# Nanobody contacts on a DUF4926 domain-containing protein from Micrococcales

Target, a DUF4926 domain-containing protein: MADLQRGDEVIAVQDISVGIFSSVPKGTRGVVTDTSGFFTTQYTVSFENGQKAENVDGNAIRAI

Starting binder, a nanobody, numbered sequentially along the chain: QVQLVESGGGLVQAGGSLRLSCAASGATISTFTMTWFRQAPGKEREFVAAVMVSTGFTTYLPSVKGRFTISRDNAKNTVYLQMSSLKPEDTAVYYCGGRNPAEPYSNGRSRYWGQGTQVTVSS

This is the structural model for those sequences.
């Protein structure tokens, strides 16, 4: 399992909810801007569609 | 082999401006994701800004958004960080990083780093 790092370019491999009425469609590209989490790394990603997704699980994105 | 060399750092008064450069050699960066990081003494390295050079997409650390601008000059194979309205808390060593998305992702091995350039903002 590859660890994503801040600055990595990624693609959403599923739709990602970013609010009650907002989502990042599968296939949207973005950049990892932060990482966190004690046992499981969570990611903050700024996506090209203008959405900032926080607490993204690593299985929702893939490095490109 | 790819090398990244930062320049443009220095001492500047609060409210001032600096332009950092990251010159790349050994590969054309036209498809890279180029990133600026910074590290202040006693702190972890912090993401500052990135550009997907192929598309021009940019993103910023919230505390620098509106003050810093990342840009590219493909003819010079160079990425810039224009820093304005500088504050003492922006004091850090600034590093340029690059990743070629055409290379297979490998834990930590797909990213290139520069040596860093010191930025000091006095009040």
């Amino acid at each position: 399992m590859a660890d994503l790092q801040r600055g990595d370019e990624v693609i959403a491999v599923q739709d990602i909810s970013v609010g009650i009425f907002s989502s990042v469609p599968k296939g949207t590209r973005g950049v990892v801007t932060d990482t966190s989490g004690f046992f499981t790394t969570q990611y903050t990603v700024s996506f090209e569609n203008g959405q900032k997704a926080e607490n993204v699980d690593g299985n929702a994105i893939r490095a490109i | 082999q790819v090398q990244l060399v930062e320049s443009g750092g220095g001492l500047v008064q609060a409210g001032g401006s600096l332009r950092l450069s990251c010159a790349a050699s050994g590969a054309t960066i036209s498809t890279f994701t180029m990133t600026w990081f910074r590290q202040a003494p006693g702190k972890e390295r912090e993401f500052v800004a990135a550009v997907m050079v192929s598309t021009g997409f940019t993103t910023y650390l919230p505390s620098v958004k509106g003050r810093f601008t990342i840009s590219r000059d493909n003819a010079k194979n160079t990425v810039y960080l224009q820093m304005s309205s500088l504050k003492p808390e922006d004091t850090a060593v600034y590093y340029c990083g690059g990743r070629n998305p055409a290379e297979p992702y490998s834990n930590g091995r797909s990213r290139y780093w520069g040596q860093g350039t010191q930025v000091t903002v006095s009040s």

## The site and the starting contacts

The site mixes charge with small and greasy surface. Target Asp3, Asp8, Glu9 and Glu48 are acidic and Arg6 and Arg29 basic, while Gly7, Val31, Phe47, Ala63 and Ile64 offer nonpolar or backbone contacts.

In the starting pose, binder Met52, Phe57 and Thr59 of CDR2 lie over the strands around target Val31 and Ser46. Binder Thr33 of CDR1 hydrogen-bonds to target Glu9. From CDR3, binder Arg99 reaches the backbone of target Ile64, Tyr105 meets Asp3 and Asp8, and Arg111 pairs with Asp8.

Everything here is computed, not measured: poses and rankings alike come from a model's own scoring of the interface. Each trial edits the current lead, which is at first the starting binder, and a design that outranks the lead replaces it.

## CDR3 beside Glu9

Trial 1 puts valine in place of Pro101 and lysine in place of Ser110, both in CDR3. Pro101 only grazes target Glu9 and Ile64; Ser110 has no steady contact. The pair comes out ahead in the prediction and becomes the current lead. Val101 now rests against Glu9, while Lys110 still touches nothing steadily and binder Tyr105 loses its packing on Asp3. The small gain at 101 may contribute, but the contacts do not fully explain the result.

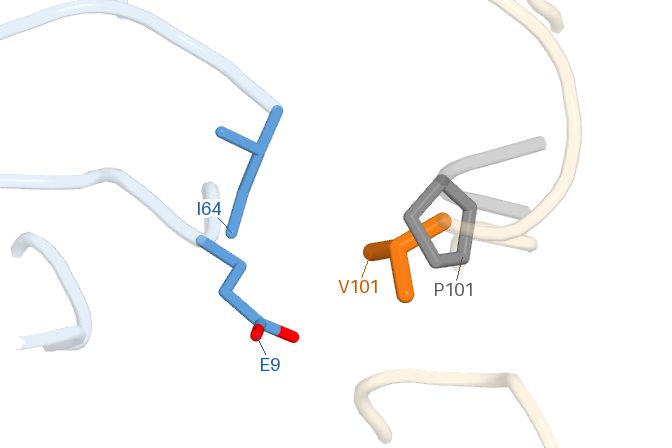
Valine in place of Pro101, near target Glu9 and Ile64, with the old side chain gray, the new one orange and the target's residues blue. Only one of the repeated predictions is pictured each time, with dashes for its possible hydrogen bonds; some don't hold up in repeat predictions, and the text doesn't count them.

## CDR2 across the Val31 strand

Trial 2 places glutamine at Ala50 and serine at Phe57. Ala50 lightly touches target Val31, whereas Phe57 lies against Ser46, Phe47 and Glu48. This double edit is computed to be strongly unfavorable, and the lead stands. The model gives no pose firm enough to read new contacts from. A likely reason is that serine is too small and polar to replace the phenylalanine ring.

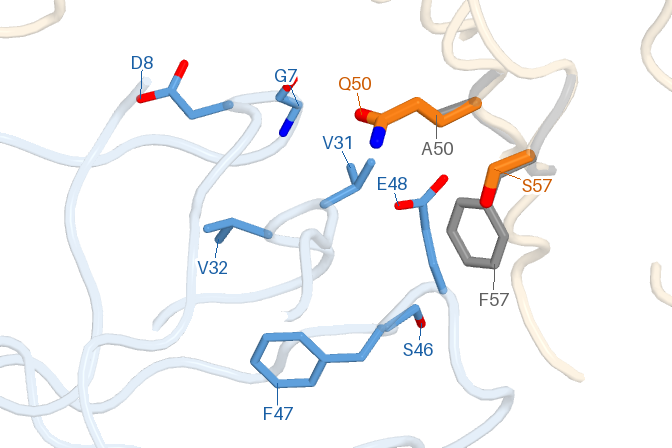
Serine in place of Phe57 and glutamine in place of Ala50, laid onto the earlier design's pose, near target Val31, Ser46, Phe47 and Glu48.

Trial 3 tests leucine in place of Met52 and tryptophan in place of Phe57. Met52 spans target Glu9, Arg29, Gly30, Val31 and Glu48. Together the edits are expected to hurt, by a clear margin, and are not kept. Leu52 reaches only Glu9, Gly30 and Val31, and Trp57 covers the same three residues as phenylalanine did. Binder Thr33 and Ser54 gain contacts with Glu9, but Val101 loses its own. Leucine's smaller reach probably matters; the larger ring brings no new partner.

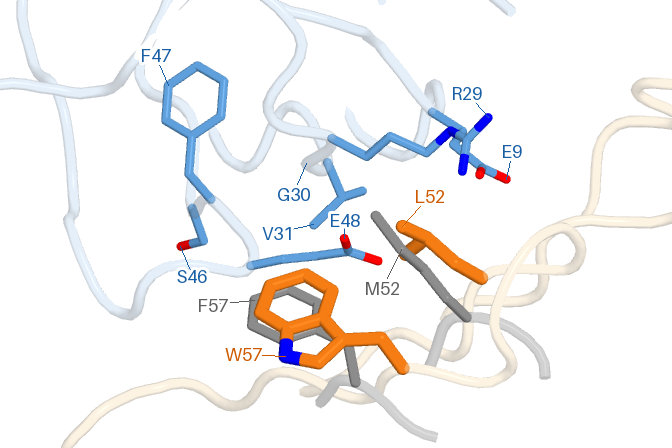
Leucine in place of Met52 and tryptophan in place of Phe57, near target Glu9, Arg29, Val31, Phe47 and Glu48.

Trial 4 brings aspartate in place of Met52 and tryptophan in place of Arg111. In the lead, Arg111 bonds to the backbone of target Asp3 and to Gln5, and forms a salt bridge with Asp8. The design falls far behind in the prediction, so the lead is unchanged. No trustworthy pose emerges. Both edits plausibly work against charge: tryptophan cannot pair with Asp8, and aspartate adds a negative group near Glu9 and Glu48.

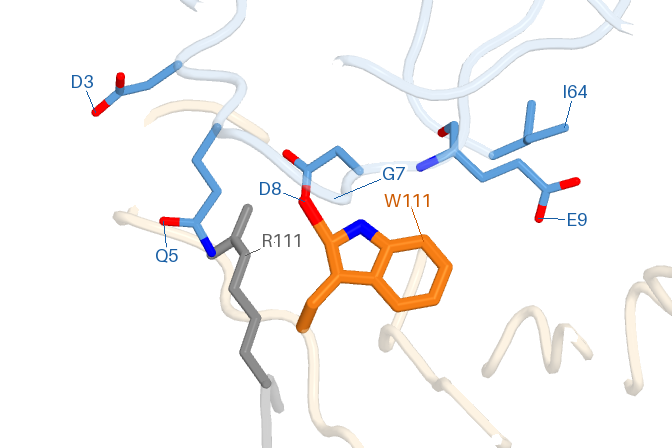
Tryptophan in place of Arg111, near target Asp3, Gln5 and Asp8.

Trial 5 tries glutamine in place of Met52 and leucine in place of Tyr105. Tyr105 packs on target Ala2 and Ala63 and hydrogen-bonds to the backbone of Asp3. A large loss of affinity is expected, and the edits are dropped. The predicted pose is too uncertain to interpret. Leucine cannot make tyrosine's hydrogen bond, and glutamine is more polar than methionine; either could be to blame.

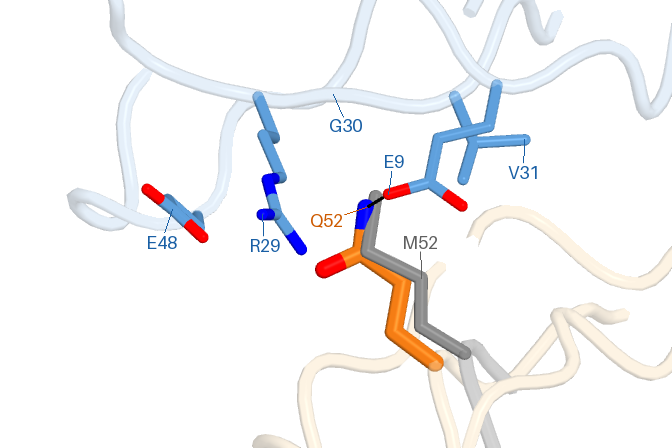
Glutamine in place of Met52, near target Glu9, Arg29, Gly30, Val31 and Glu48.

Trial 6 pairs leucine in place of Thr33 with valine in place of Thr59. Binder Thr33 hydrogen-bonds to target Glu9; Thr59 bonds to and packs on Ser46. The model computes this combination to be highly unfavorable, leaving the lead as it was. Again, the contacts cannot be read. Leucine offers Glu9 no hydrogen bond, which may be part of the cause; valine's share is unknown.

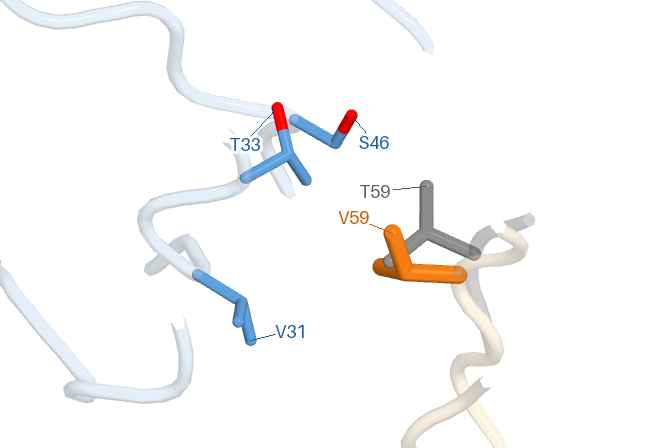
Valine in place of Thr59, near target Val31, Thr33 and Ser46.

Trial 7 combines asparagine in place of Thr35, in CDR1, with valine in place of Ala50. The old residues make only light contact, Thr35 with target Gly7 and Ala50 with Val31. The prediction puts the new design behind, plainly though not drastically, and it is not carried forward. With no reliable pose and so little contact at stake, the cause stays open.

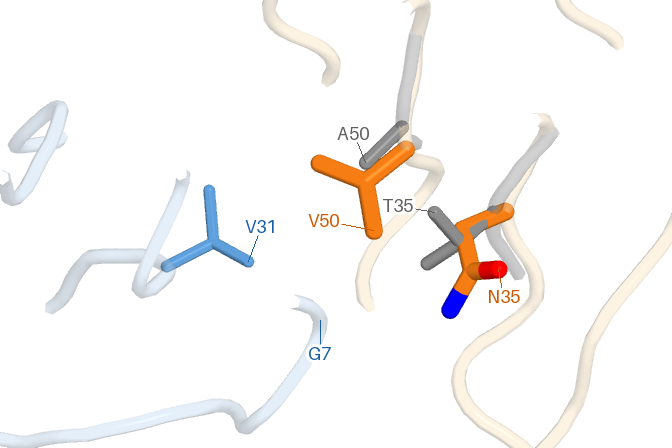
Valine in place of Ala50 and asparagine in place of Thr35, near target Gly7 and Val31.

## CDR3 along Gly7 and Glu9

Trial 8 makes three edits: alanine in place of Thr59, glutamate in place of Pro104 and tyrosine in place of Lys110. Thr59 still holds target Ser46, while Pro104 and Lys110 lack steady contacts. Affinity is expected to be greatly enhanced, and this triple edit becomes the current lead. The pose shifts. Tyr110 packs on Gly7 and hydrogen-bonds to its backbone, Ala59 packs on Val31, and Glu104 touches nothing steadily. Binder Glu46 gains a salt bridge with Arg6, and Phe47 packs on Arg6 and Gly7, although Phe37 and Arg45 let go of Arg6. Tyrosine's ring and hydroxyl are a plausible source of gain, but the three edits are not separated.

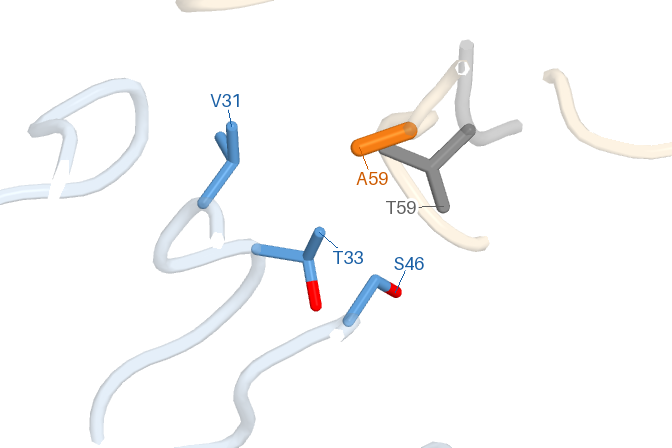
Alanine in place of Thr59, near target Val31, Thr33 and Ser46.

Trial 9 sets isoleucine in place of Ala50 and tyrosine in place of Gly108. Ala50 packs on target Val31; Gly108 shares a backbone hydrogen bond with Glu9. These edits are expected to reduce affinity, a clear but not extreme setback, and the lead remains. Ile50 keeps Val31, but Tyr108 makes no steady contact and Tyr110 no longer packs on Gly7. A bulky side chain in place of glycine may disturb the loop's backbone contact.

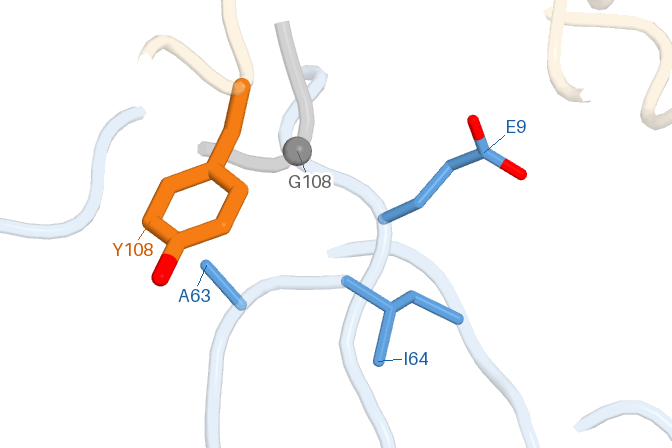
Tyrosine in place of Gly108, near target Glu9, Ala63 and Ile64.

Trial 10 introduces isoleucine in place of Phe57, glycine in place of Ala59 and leucine in place of Arg99. Phe57 covers target Ser46, Phe47 and Glu48, Ala59 packs on Val31, and Arg99 forms a salt bridge with Glu9 and bonds to the backbone of Ile64. The set is predicted to be far worse than the lead and is discarded. No clear pose remains. Uncharged leucine cannot keep the salt bridge, a probable cost, though the other edits may add to it.

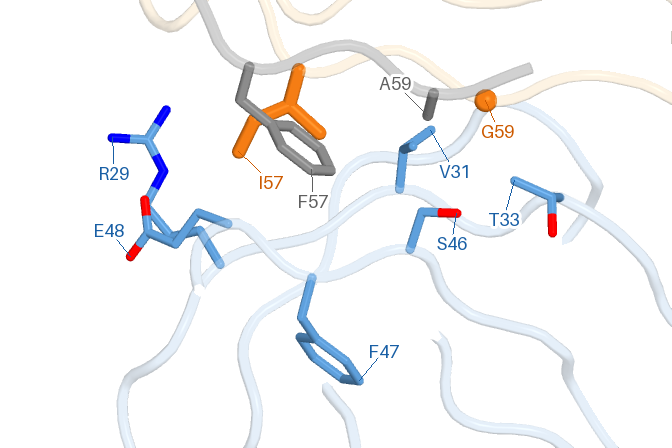
Isoleucine in place of Phe57 and glycine in place of Ala59, near target Val31, Ser46, Phe47 and Glu48.

## CDR2 at Glu48 and CDR3 by Ile64

Trial 11 has histidine in place of Thr55 and proline in place of Val101, the latter restoring the starting residue. Thr55 has no steady contact in this lead, and Val101 just brushes target Glu9 and Arg29. The pair is expected to help, and it becomes the current lead. His55 hydrogen-bonds to Glu48; Pro101 has no steady partner, and binder Pro62 loses its packing on target Thr33. The new polar contact with an acidic residue is a reasonable explanation, though not an isolated one.

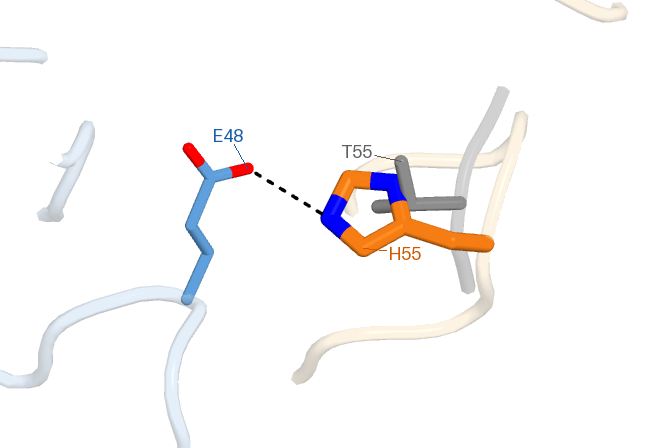
Histidine in place of Thr55, near target Glu48.

Trial 12 returns threonine in place of His55 and in place of Ala59, and adds glutamate in place of Ser106. His55 bonds to target Glu48, Ala59 packs on Val31, and Ser106 lightly meets Ala63 and Ile64. The prediction drops sharply, and the lead holds. Its contacts cannot be resolved. Both threonines occur in earlier leads, so a charged residue beside nonpolar Ala63 and Ile64 is a suspect, no more.

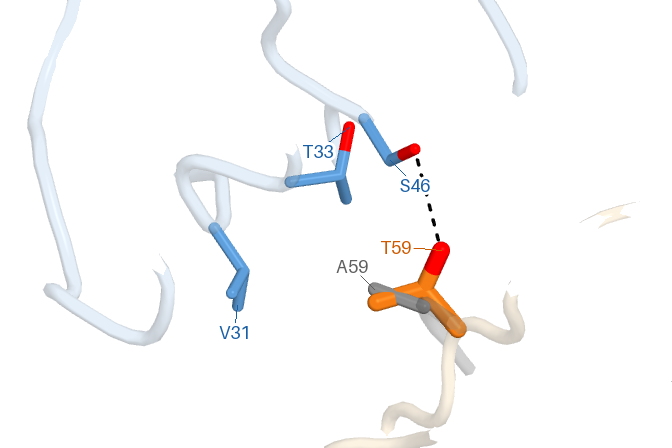
Threonine in place of Ala59, near target Val31, Thr33 and Ser46.

Trial 13 uses asparagine in place of Phe57, valine in place of Tyr105 and isoleucine in place of Ser106. Phe57 retains its broad contact with target Ser46, Phe47 and Glu48; Tyr105 now barely reaches Ile64, and Ser106 remains lightly placed. Taken together, the changes are computed to be very unfavorable and go no further. The model settles on no dependable pose. Losing the aromatic ring at 57 is the likeliest cost, since the other two residues had little contact to lose.

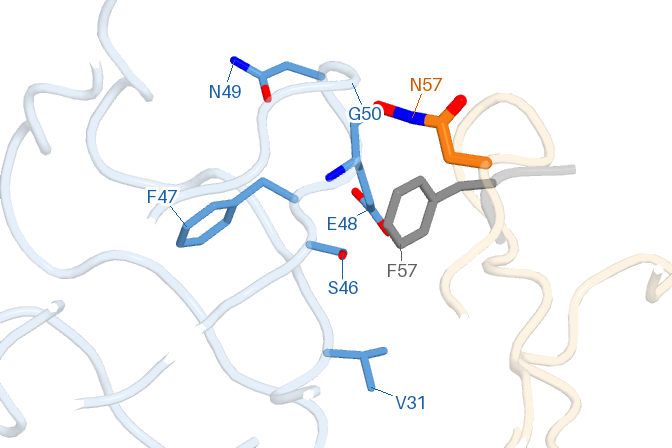
Asparagine in place of Phe57, near target Val31, Ser46, Phe47 and Glu48.

## The CDR3 turn and its neighbors

Trial 14 substitutes alanine for Gly108 and glycine for Tyr110. Gly108 makes backbone hydrogen bonds with target Glu9 and Ile64, and Tyr110 packs on and bonds to Gly7. Affinity is expected to fall heavily, so neither edit is kept. The pose shifts: both positions lose steady contact, as do binder Ala50 and Ala59 with Val31, and Glu46 loses Arg6. Arg111 regains Asp8, which does not compensate. Glycine has no side chain to replace tyrosine's contacts.

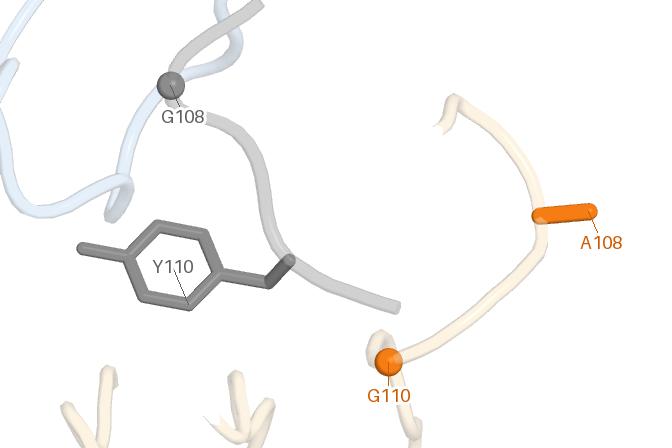
Alanine in place of Gly108 and glycine in place of Tyr110, with the old binder laid onto the new pose and no target residue close enough to be drawn.

Trial 15 swaps in serine for Ala59 and aspartate for Ser106. As before, Ala59 packs on target Val31 and Ser106 skims Ala63 and Ile64. This design lands far behind in the prediction, and the lead survives. No usable pose accompanies it. An acid at 106 again coincides with a large loss, but again alongside a hydroxyl residue at 59, so the two effects cannot be told apart.

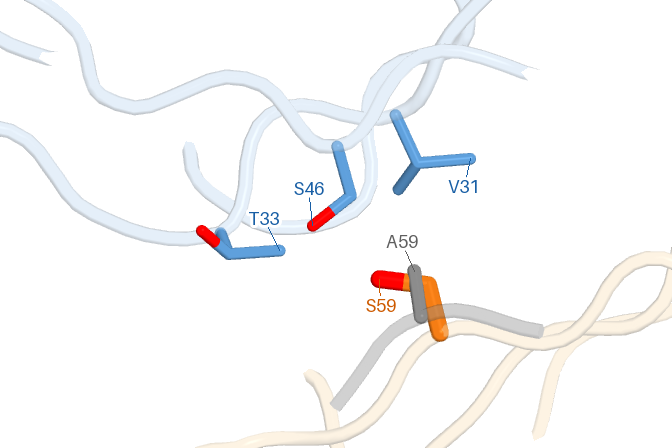
Serine in place of Ala59, near target Val31, Thr33 and Ser46.

Trial 16 replaces Arg99 with tyrosine and Asn107 with phenylalanine. Arg99 packs on and pairs with target Glu9 and bonds to the backbone of Ile64; Asn107 has slight contact with Asp8, Ala63 and Ile64. The outcome is expected to hurt badly, and the edits are set aside. The pose is not confident. Tyrosine lacks the positive charge that suits Glu9, the simplest explanation available.

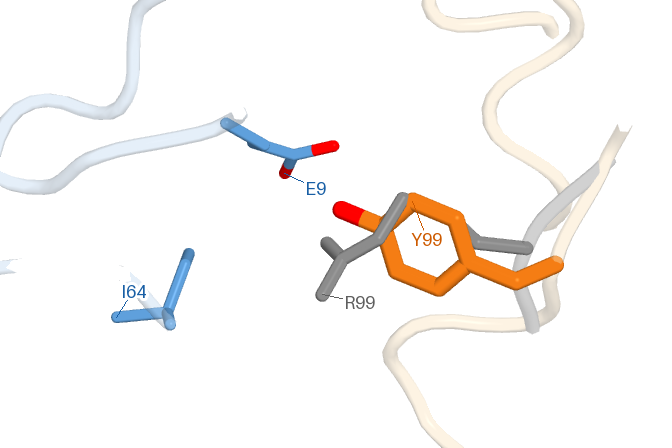
Tyrosine in place of Arg99, laid onto the earlier design's pose, near target Glu9 and Ile64.

Trial 17 installs leucine in place of Ala59, aspartate in place of Gly108 and phenylalanine in place of Tyr110. The old residues hold, in turn, target Val31, the backbones of Glu9 and Ile64, and Gly7. The triple edit is computed to be severely unfavorable and is rejected. Its contacts are undefined. Aspartate would bring negative charge close to Glu9, one likely problem among three changes.

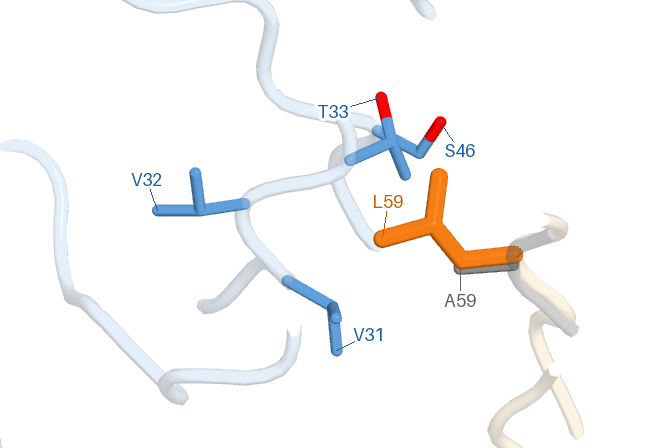
Leucine in place of Ala59, laid onto the earlier design's pose, near target Val31, Thr33 and Ser46.

## The best design and what this target wants

The best design overall is the lead from trial 11, predicted to be far better than the start. It differs by histidine at 55, alanine at 59, glutamate at 104 and tyrosine at 110: QVQLVESGGGLVQAGGSLRLSCAASGATISTFTMTWFRQAPGKEREFVAAVMVSHGFTAYLPSVKGRFTISRDNAKNTVYLQMSSLKPEDTAVYYCGGRNPAEEYSNGRYRYWGQGTQVTVSS

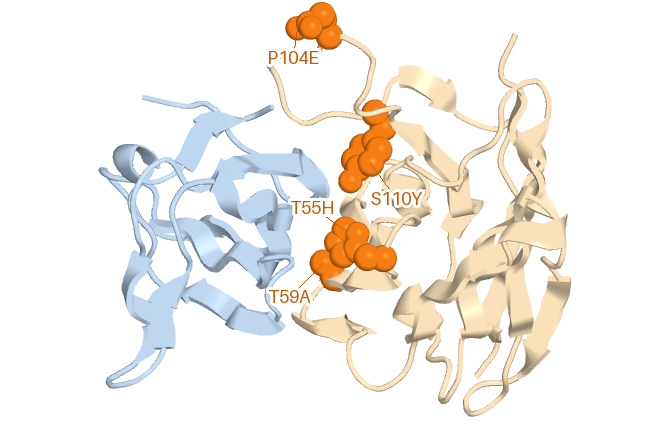
The whole final complex, with the target pale blue, the binder pale orange and the side chains that differ from the start as orange spheres.

Every trial changes at least two residues, so these lessons are what the predictions favor, not proof for single positions.

Over the strands, they favor a broad aromatic at 57: phenylalanine outlasts serine, tryptophan, isoleucine and asparagine. Methionine at 52 outlasts leucine, aspartate and glutamine, consistent with a need for long, uncharged, nonpolar reach. Small alanine suits 50 and 59 beside target Val31, though threonine at 59 also served in earlier leads.

The acidic residues call for matching partners. Arginine at 99 faces Glu9, and both uncharged replacements fall far behind. Arg109, never varied, pairs with Asp8 in the final pose. Thr33 bonds to Glu9, and His55 to Glu48.

In CDR3, tyrosine at 110 suits Gly7, and glycine at 108 suits the backbone contacts with Glu9 and Ile64; every replacement tried at 108 belongs to a losing set. Positions 101 and 104 make no steady contact in the final pose and look less decisive.

What to avoid, on this evidence, is shrinking the aromatic at 57, removing the charge at 99, adding side chains at 108, or placing acids at 52 or 106. The case against acids at 106 is the least certain, because position 59 changed each time too.